Minibinder substitutions against a Fluviicola WG repeat-containing protein

The target is a WG repeat-containing protein from Fluviicola sp., or possibly one domain of it.

Target sequence: MNFKQLLIGVLLFSSVSYGQTGYKKVYKSGEYQPNWSLVKTIAGTYGFIDKSGKEVVHPIYAKIWKFGEYHENIALVKSITDTYGFIDKTGKEVVHPIYTLEEIKQRFRTLYQP

Starting minibinder, 71 residues: DDDDDDDDDDDDDDDDDDDDDDNENARYIRKLRKRLKKMQKAAKYQNPEQKRYLYKLIRILIRSILERLAN

The predicted pose of the binder on its target:
């Protein structure tokens, strides 16, 4: 589903109108995960859509890093209040972004146990 | 540069280098206020479903700002 406009029956996102979907920018796919494109909303937050235009990660994050920096299956995310957590390769928040970066560096092995 | 584009930030690299706690807190509050303004502006142009979502984020920012001001 989307961010909604959706809504609407089968959303045929002819994609790509930056203002039409609420996205200010849609980046090239594959920079983070195959078949995902990073999106930036006009509110300045980031998320991911898949090739069909479905939001696999809701665009609520102030920043998203690449997978593999802490564990191969997770990516660091930063909330709009500058606290940190992780998402996995299915788009799930496996660690809610409520920690400082120092807490993440010290505790990530305990916080994320696959 | 960092971007792709419009940035209103430097915010991903300066968090560690502030060496003054009062300045850091004030900088953080200003950063949150900039995000708040941007989200309030964006909410005006979104459909109702997107507005509800943005209002949740707006409330989070307001709460965080007020908590920092109360300390």
């Amino acid at each position: 589903m989307n961010f909604k406009q959706l809504l609407i029956g089968v959303l045929l996102f002819s994609s790509v109108s930056y203002g039409q979907t609420g996205y200010k920018k849609v980046y090239k796919s594959g920079e983070y995960q195959p078949n995902w494109s990073l999106v930036k909303t006009i509110a300045g937050t980031y998320g991911f859509i898949d090739k069909s235009g479905k939001e696999v990660v809701h665009p609520i994050y102030a920043k998203i890093w690449k997978f593999g920096e802490y564990h191969e299956n997770i990516a660091l995310v930063k909330s709009i209040t500058d606290t940190y957590g992780f998402i996995d390769k299915t788009g799930k928040e496996v660690v809610h972004p409520i920690y400082t970066l120092e807490e993440i560096k010290q505790r990530f092995r305990t916080l994320y146990q696959p | 540069d960092d971007d792709d584009d419009d940035d209103d930030d430097d915010d991903d690299d300066d968090d560690d280098d502030d060496d003054d706690d009062d300045n850091e807190n004030a900088r953080y509050i200003r950063k949150l206020r900039k995000r708040l303004k941007k989200m309030q502006k964006a909410a005006k142009y979104q459909n109702p479903e997107q507005k509800r979502y943005l209002y949740k984020l707006i409330r989070i920012l307001i709460r965080s700002i007020l908590e920092r001001l109360a300390n």

The target site combines nonpolar residues (Ile42, Ala43 and Ile80 in loops, Ile60 in a strand) with the acidic Asp82. From binder helix 2, Tyr28, Lys31 and Arg35 gather around Asp82, Arg35 and Met39 lie against Ile80, and Ala42 meets Ile42 and Ala43. From binder helix 3, Tyr53 rests on Ile60, and Leu57 and Leu61 on Ile80.

All structures and binding effects here are computed, not measured. Each mutant is built on and compared with the baseline, the best design so far.

Mutant 1. Owing to L54M, the modelled complex strengthens greatly. In helix 3, Leu54 only grazes target Ala43, and the more flexible methionine brushes Thr41 and Thr45 instead. The pose shifts: binder Tyr45 now meets target Ile42, binder Leu57 reaches Ile60, and binder Gln50 hydrogen-bonds to Glu55. The gain probably comes more from this repositioning than from methionine's own light contacts. L54M joins the baseline.

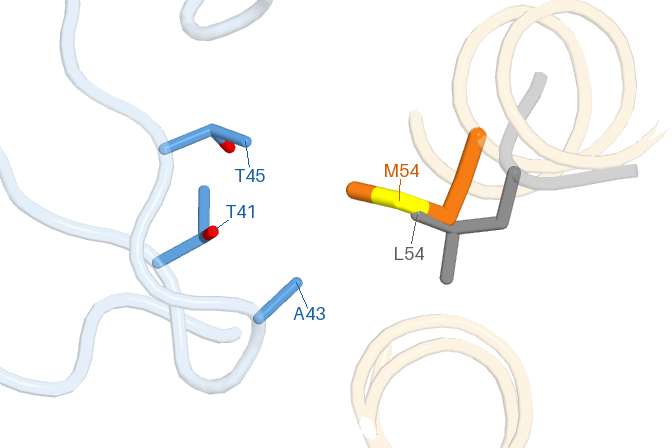
L54M near target Thr41, Ala43 and Thr45, with the old side chain gray, the new one orange and target residues blue. Here and below, any dashes link polar atoms that lie close in one sampled model; the discussion ignores those that don't recur across predictions.

Mutant 2. Y53H/M54Q/L57R appears to impair predicted binding severely. In the baseline, binder Tyr53 hydrogen-bonds to target Glu55 and lies against His58 and Pro59, while binder Leu57 covers Ile60 and Ile80. The mutant cannot be placed reliably. A charge between two isoleucines is a plausible cost, though Tyr53 and Met54 are lost too.

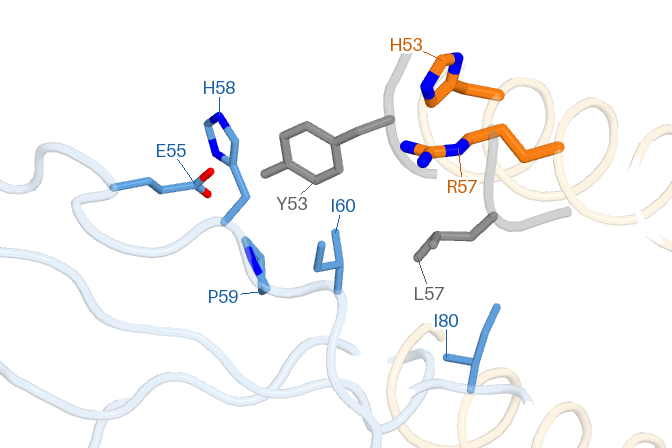
Y53H and L57R overlaid on the earlier pose, with target Glu55, His58, Pro59, Ile60 and Ile80.

Mutant 3. Consider A42K/L57M/S64N. It badly hurts predicted binding, leaving no dependable pose. Lysine may be too long and polar for the place binder Ala42 fills against target Ile42 and Ala43. The other substitutions alter Leu57's nonpolar contact and Ser64, which skims target Thr81, so the cause is unresolved.

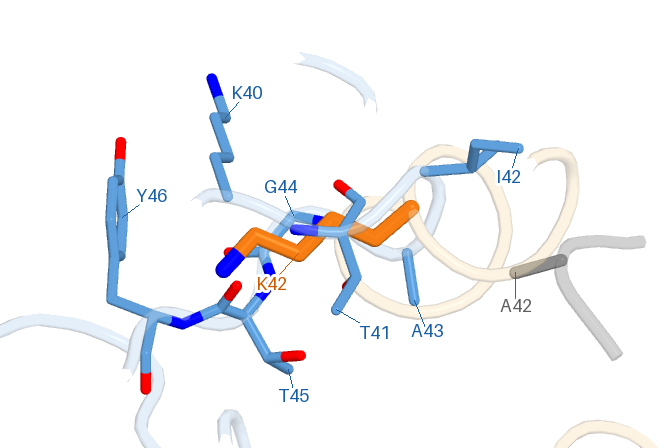
A42K overlaid on the earlier pose, with target Lys40 through Tyr46.

Mutant 4. Per the calculation, A42Y/Q50Y/L61M appears to compromise binding heavily. No trustworthy pose emerges. Bulky rings replace binder Ala42 and Gln50, whose amide hydrogen-bonds to target Glu55 and the Thr21 backbone, while methionine replaces a leucine on target Ile80. Crowding and lost hydrogen bonds could both contribute.

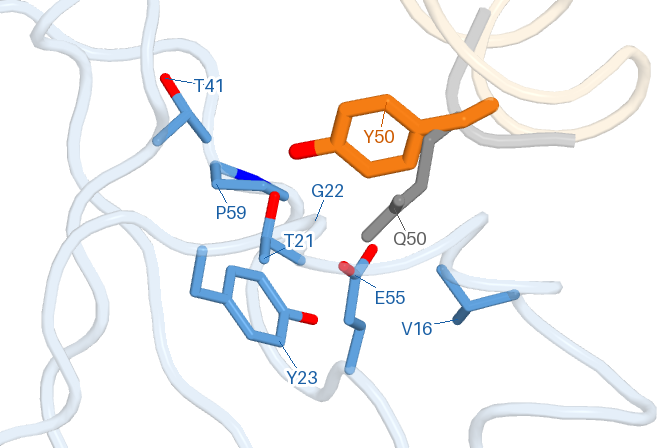
Q50Y with target residues including Thr21, Gly22, Tyr23 and Glu55.

Mutant 5. As for the Y45H/L57I mutant, it is predicted to bind far worse, and its placement is uncertain. Histidine offers less surface than binder Tyr45 presents to target Ile42. Isoleucine keeps position 57 nonpolar but branches nearer the backbone, which may suit helix 3 less well.

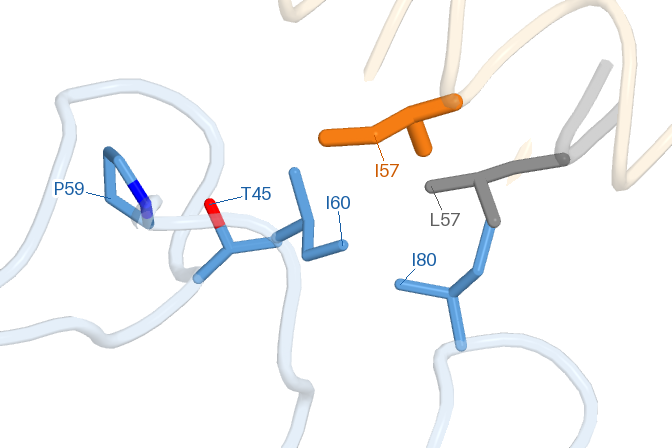
L57I with target Thr45, Pro59, Ile60 and Ile80.

Mutant 6. Owing to R35F/A42H/N47L, the modelled complex weakens sharply and has no well-defined arrangement. Binder Arg35 lies on target Ile80, hydrogen-bonds to its backbone and forms a salt bridge with Asp82. Phenylalanine can supply neither polar interaction, a likely cost. Binder Ala42 also grows, while loop residue Asn47 has no steady contact to lose.

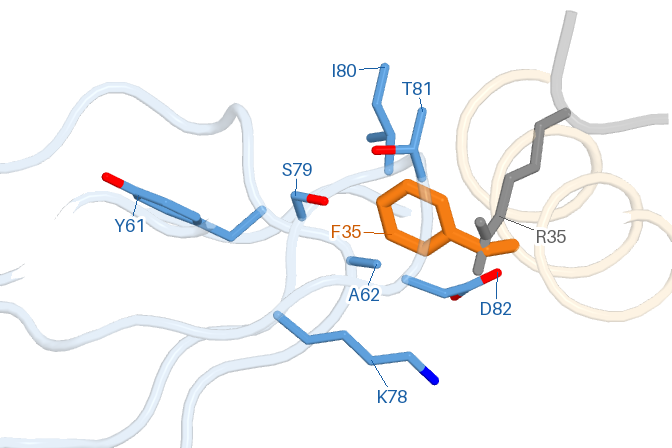
R35F overlaid on the earlier pose, near target Lys78, Ile80, Thr81 and Asp82.

Mutant 7. N47Q/Y53T/L57I appears to impair computed binding greatly. The short Thr53 gives up tyrosine's contacts with target Glu55, His58 and Pro59 and merely brushes Ile60, while Gln47 grazes target Tyr18. Ile57 retains both isoleucine partners, but binder Met39 leaves Ile80 and Tyr45 leaves Ile42, suggesting that the loosening extends to helix 2.

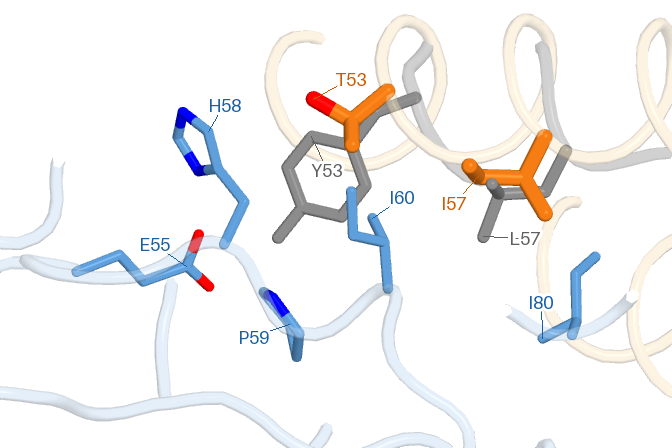
Y53T and L57I with target Glu55, His58, Pro59, Ile60 and Ile80.

Mutant 8. Consider Y28R/L32A/N47Q. It hurts predicted binding severely, and no reliable pose is found. Binder Tyr28 rests on target Asp82 and hydrogen-bonds to it and to the Thr81 backbone, while Leu32 lightly touches target Ile80. Arginine complements Asp82 in charge but may not reproduce the ring's fit, although its effect is not isolated.

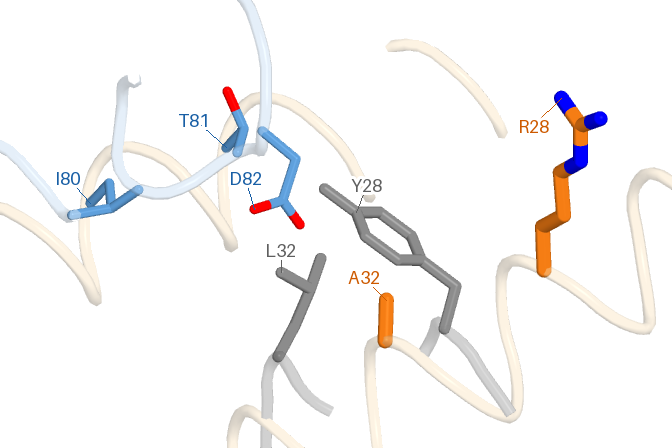
Y28R and L32A overlaid on the earlier pose, with target Ile80, Thr81 and Asp82.

Mutant 9. Per the calculation, K31Y/Q46T/Y53L appears to compromise binding greatly, with no credible placement. The substitutions remove the charge that pairs binder Lys31 with target Asp82 and the hydroxyl that links Tyr53 to target Glu55. They also shorten Gln46, near target Thr41. The lost salt bridge is one plausible cause.

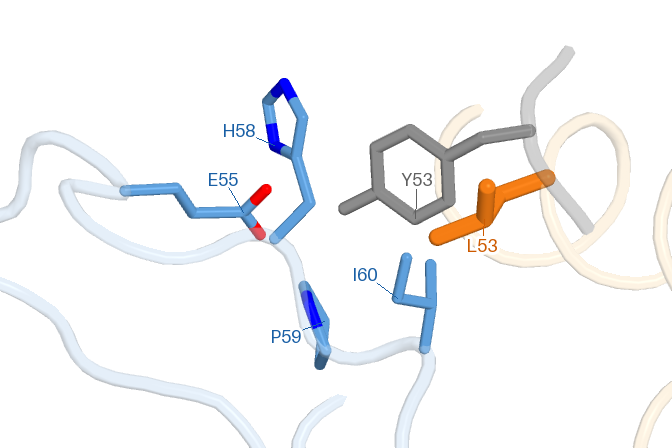
Y53L overlaid on the earlier pose, with target Glu55, His58, Pro59 and Ile60.

Mutant 10. As for the Y45S/Q50K mutant, it is expected to bind far worse. Serine is probably too small to replace Tyr45 against target Ile42, and lysine cannot accept hydrogen bonds as Gln50 can. Without a dependable pose, any pairing with target Glu55 remains unknown.

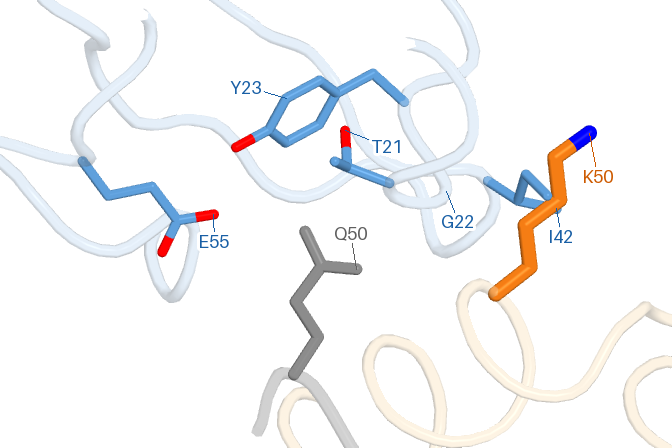
Q50K overlaid on the earlier pose, near target Thr21, Tyr23, Ile42 and Glu55.

Mutant 11. Owing to Q50F/M54Y, the predicted complex weakens greatly. Tyr54 settles against target Ala43, but Phe50 only skims target Tyr23 and Glu55, without glutamine's hydrogen bonds. The pose shifts and binder Tyr45 leaves Ile42. The new packing apparently cannot offset these changes.

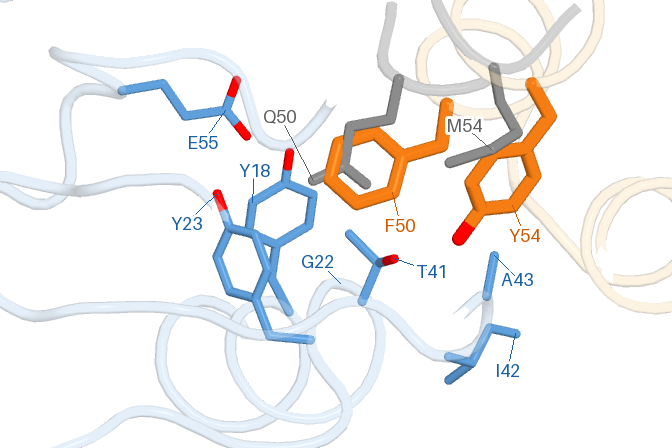
Q50F and M54Y near target Tyr23, Ile42, Ala43 and Glu55.

Mutant 12. K38L/Q50K appears to impair modelled binding. In helix 2, Leu38 lies on target Ala43 as the lysine does, and Lys50 trades glutamine's hydrogen bonds for a salt bridge with target Glu55. The pose moves, separating binder Ala42 from Ala43 and binder Tyr45 from Ile42, which may outweigh the new charge pair.

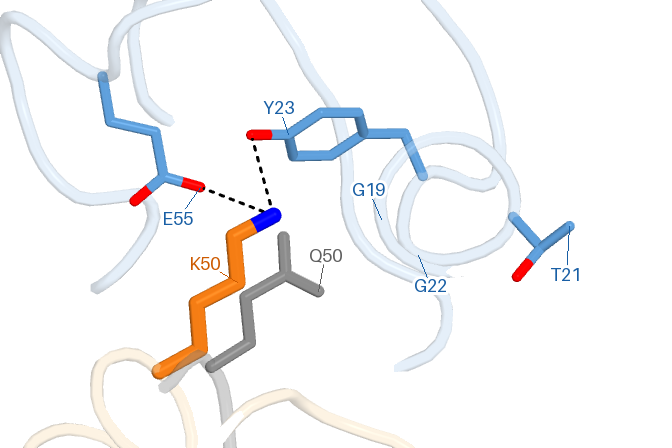
Q50K with target Gly19, Thr21, Gly22, Tyr23 and Glu55.

Mutant 13. Consider A42W/Q46Y. It hurts predicted binding greatly. Tyr46 gains contact with target Thr21 and Gly22 and hydrogen-bonds to the Ile42 backbone. Trp42, however, keeps Ile42 without Ala43, and binder Tyr45 loses Ile42. The large rings may prevent a close fit against this target loop.

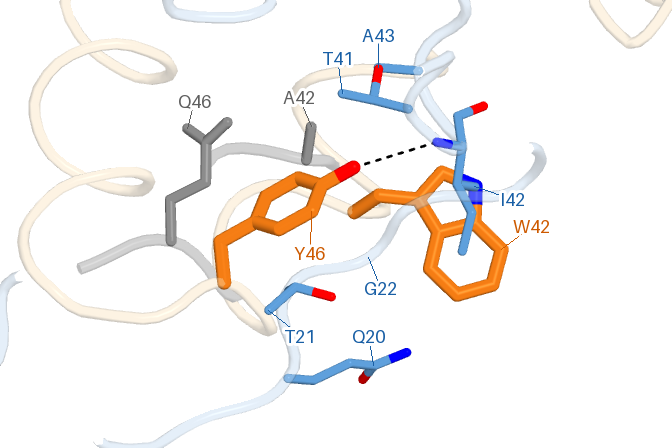
Q46Y and A42W near target Thr21, Gly22, Ile42 and Ala43.

Mutant 14. Per the calculation, D7E/Q46M appears to boost binding. In the binder loop, Met46 packs against target Thr41, which glutamine only grazes, and threonine's methyl group plausibly suits the nonpolar replacement. Position 7 in helix 1 has no steady contact either way, so Q46M is the likelier contributor, though it is not tested alone. Both substitutions join L54M in the baseline.

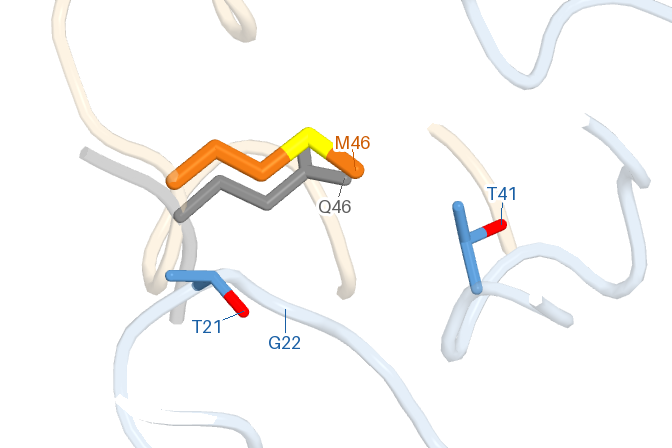
Q46M with target Thr21, Gly22 and Thr41.

Mutant 15. As for the D16R mutant, it is predicted to bind about the same. Neither side chain at this binder loop position holds a steady target contact, which probably explains why reversing the charge matters little. The baseline keeps Asp16.

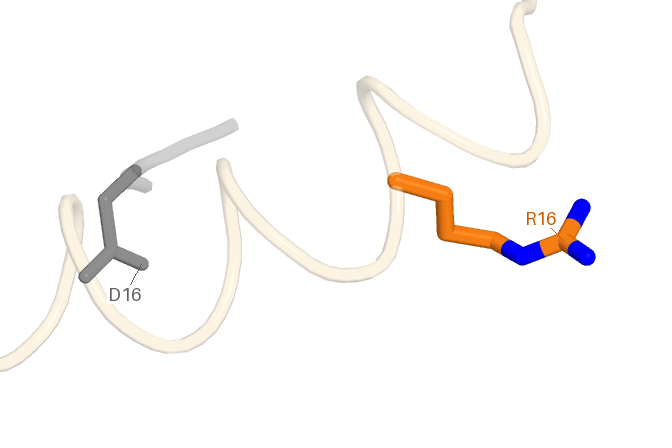
D16R with the old binder overlaid on the new pose and no target residue close enough to draw.

Mutant 16. Owing to K38R/M39L/Y53K, the modelled complex weakens. Arg38 and Lys53 maintain contact with target Ala43 and His58, respectively. Leu39 reaches only Ala43, whereas methionine spans Ala43 and Ile80. Binder Met54 also loses its baseline contact with Ala43, and Gln50 its bond to the target Thr21 backbone. Thinner nonpolar packing may explain the decline.

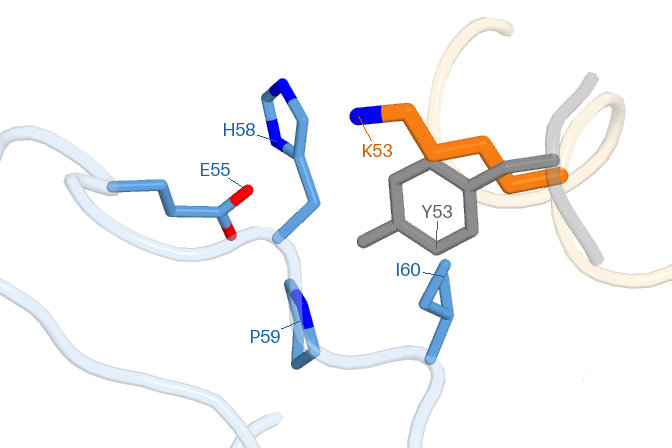
Y53K with target Glu55, His58, Pro59 and Ile60.

Mutant 17. D11L/D12S/K31E appears to impair predicted binding severely. Binder position 11 has no steady contact before or after, and position 12 loses only a glancing one with target Lys40. Glu31 replaces the salt bridge to target Asp82 with neighbouring negative charges, making repulsion the likeliest explanation.

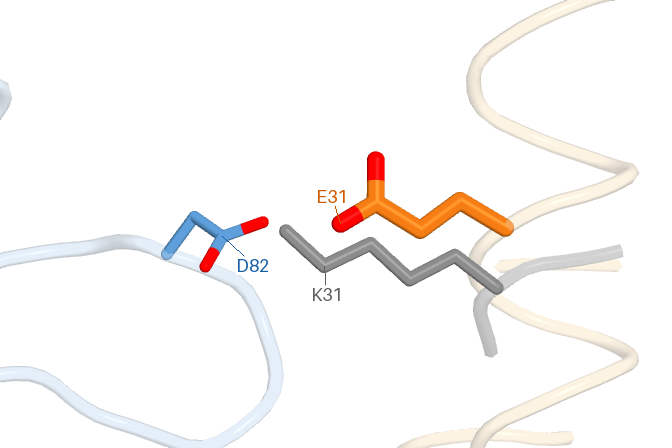
K31E with target Asp82.

Mutant 18. Consider K38R/M39F/Y53I. It helps predicted binding. Phe39 spans target Ala43 and Ile80 and adds Thr45, Arg38 hydrogen-bonds to the Ala43 backbone, and Ile53 stays on target His58. As the pose shifts, binder Met46 moves from Thr41 to Ile42 and Gln50 releases target Thr21. Mutant 16 also carries K38R, so the difference between them lies at positions 39 and 53, plausibly in their greater nonpolar surface. All three substitutions enter the baseline.

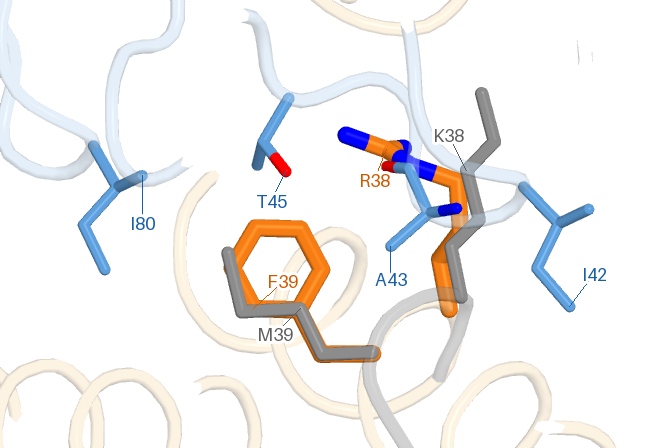
M39F and K38R with target Ile42, Ala43, Thr45 and Ile80.

The best design overall is mutant 18, carrying D7E/K38R/M39F/Q46M/Y53I/L54M. It is predicted to bind far better than the start, and its interface is modelled with confidence.

Final sequence: DDDDDDEDDDDDDDDDDDDDDDNENARYIRKLRKRLKRFQKAAKYMNPEQKRIMYKLIRILIRSILERLAN

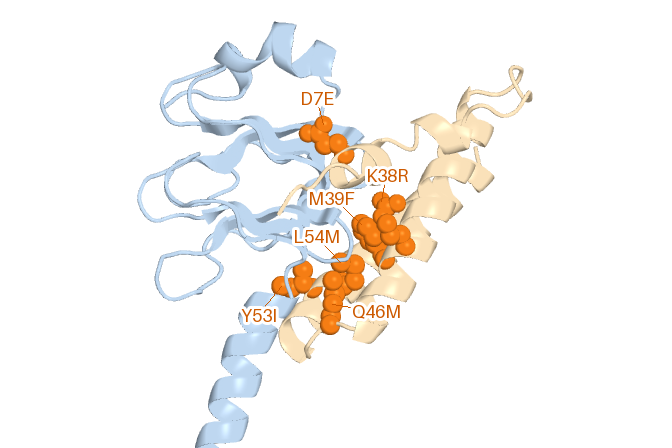
The final complex, with the target pale blue, the binder pale orange and side chains that differ from the start as orange spheres.

The predictions favor a nonpolar binder face around target Ile80, made of Phe39, Leu57, Ile60 and Leu61, with Leu57 also reaching the target's own Ile60. Against the target's Ile42 and Ala43 loop, they favor a small alanine at binder position 42, flexible methionines at 46 and 54, and the Phe39 ring. Position 53 can meet target His58 with isoleucine, so tyrosine's hydroxyl appears dispensable in that setting.

The favored polar contacts are binder Tyr28, Lys31 and Arg35 around target Asp82, with Tyr28, Arg35 and Arg38 also hydrogen-bonding to the target backbone. Binder Asp6 pairs with target Tyr27 and Lys40, though no mutant tests it. The predictions disfavor a negative charge beside Asp82, bulk at binder position 42, and replacing Tyr45, Gln50 or Leu57. These cautions come from combined substitutions, so each remains an inference.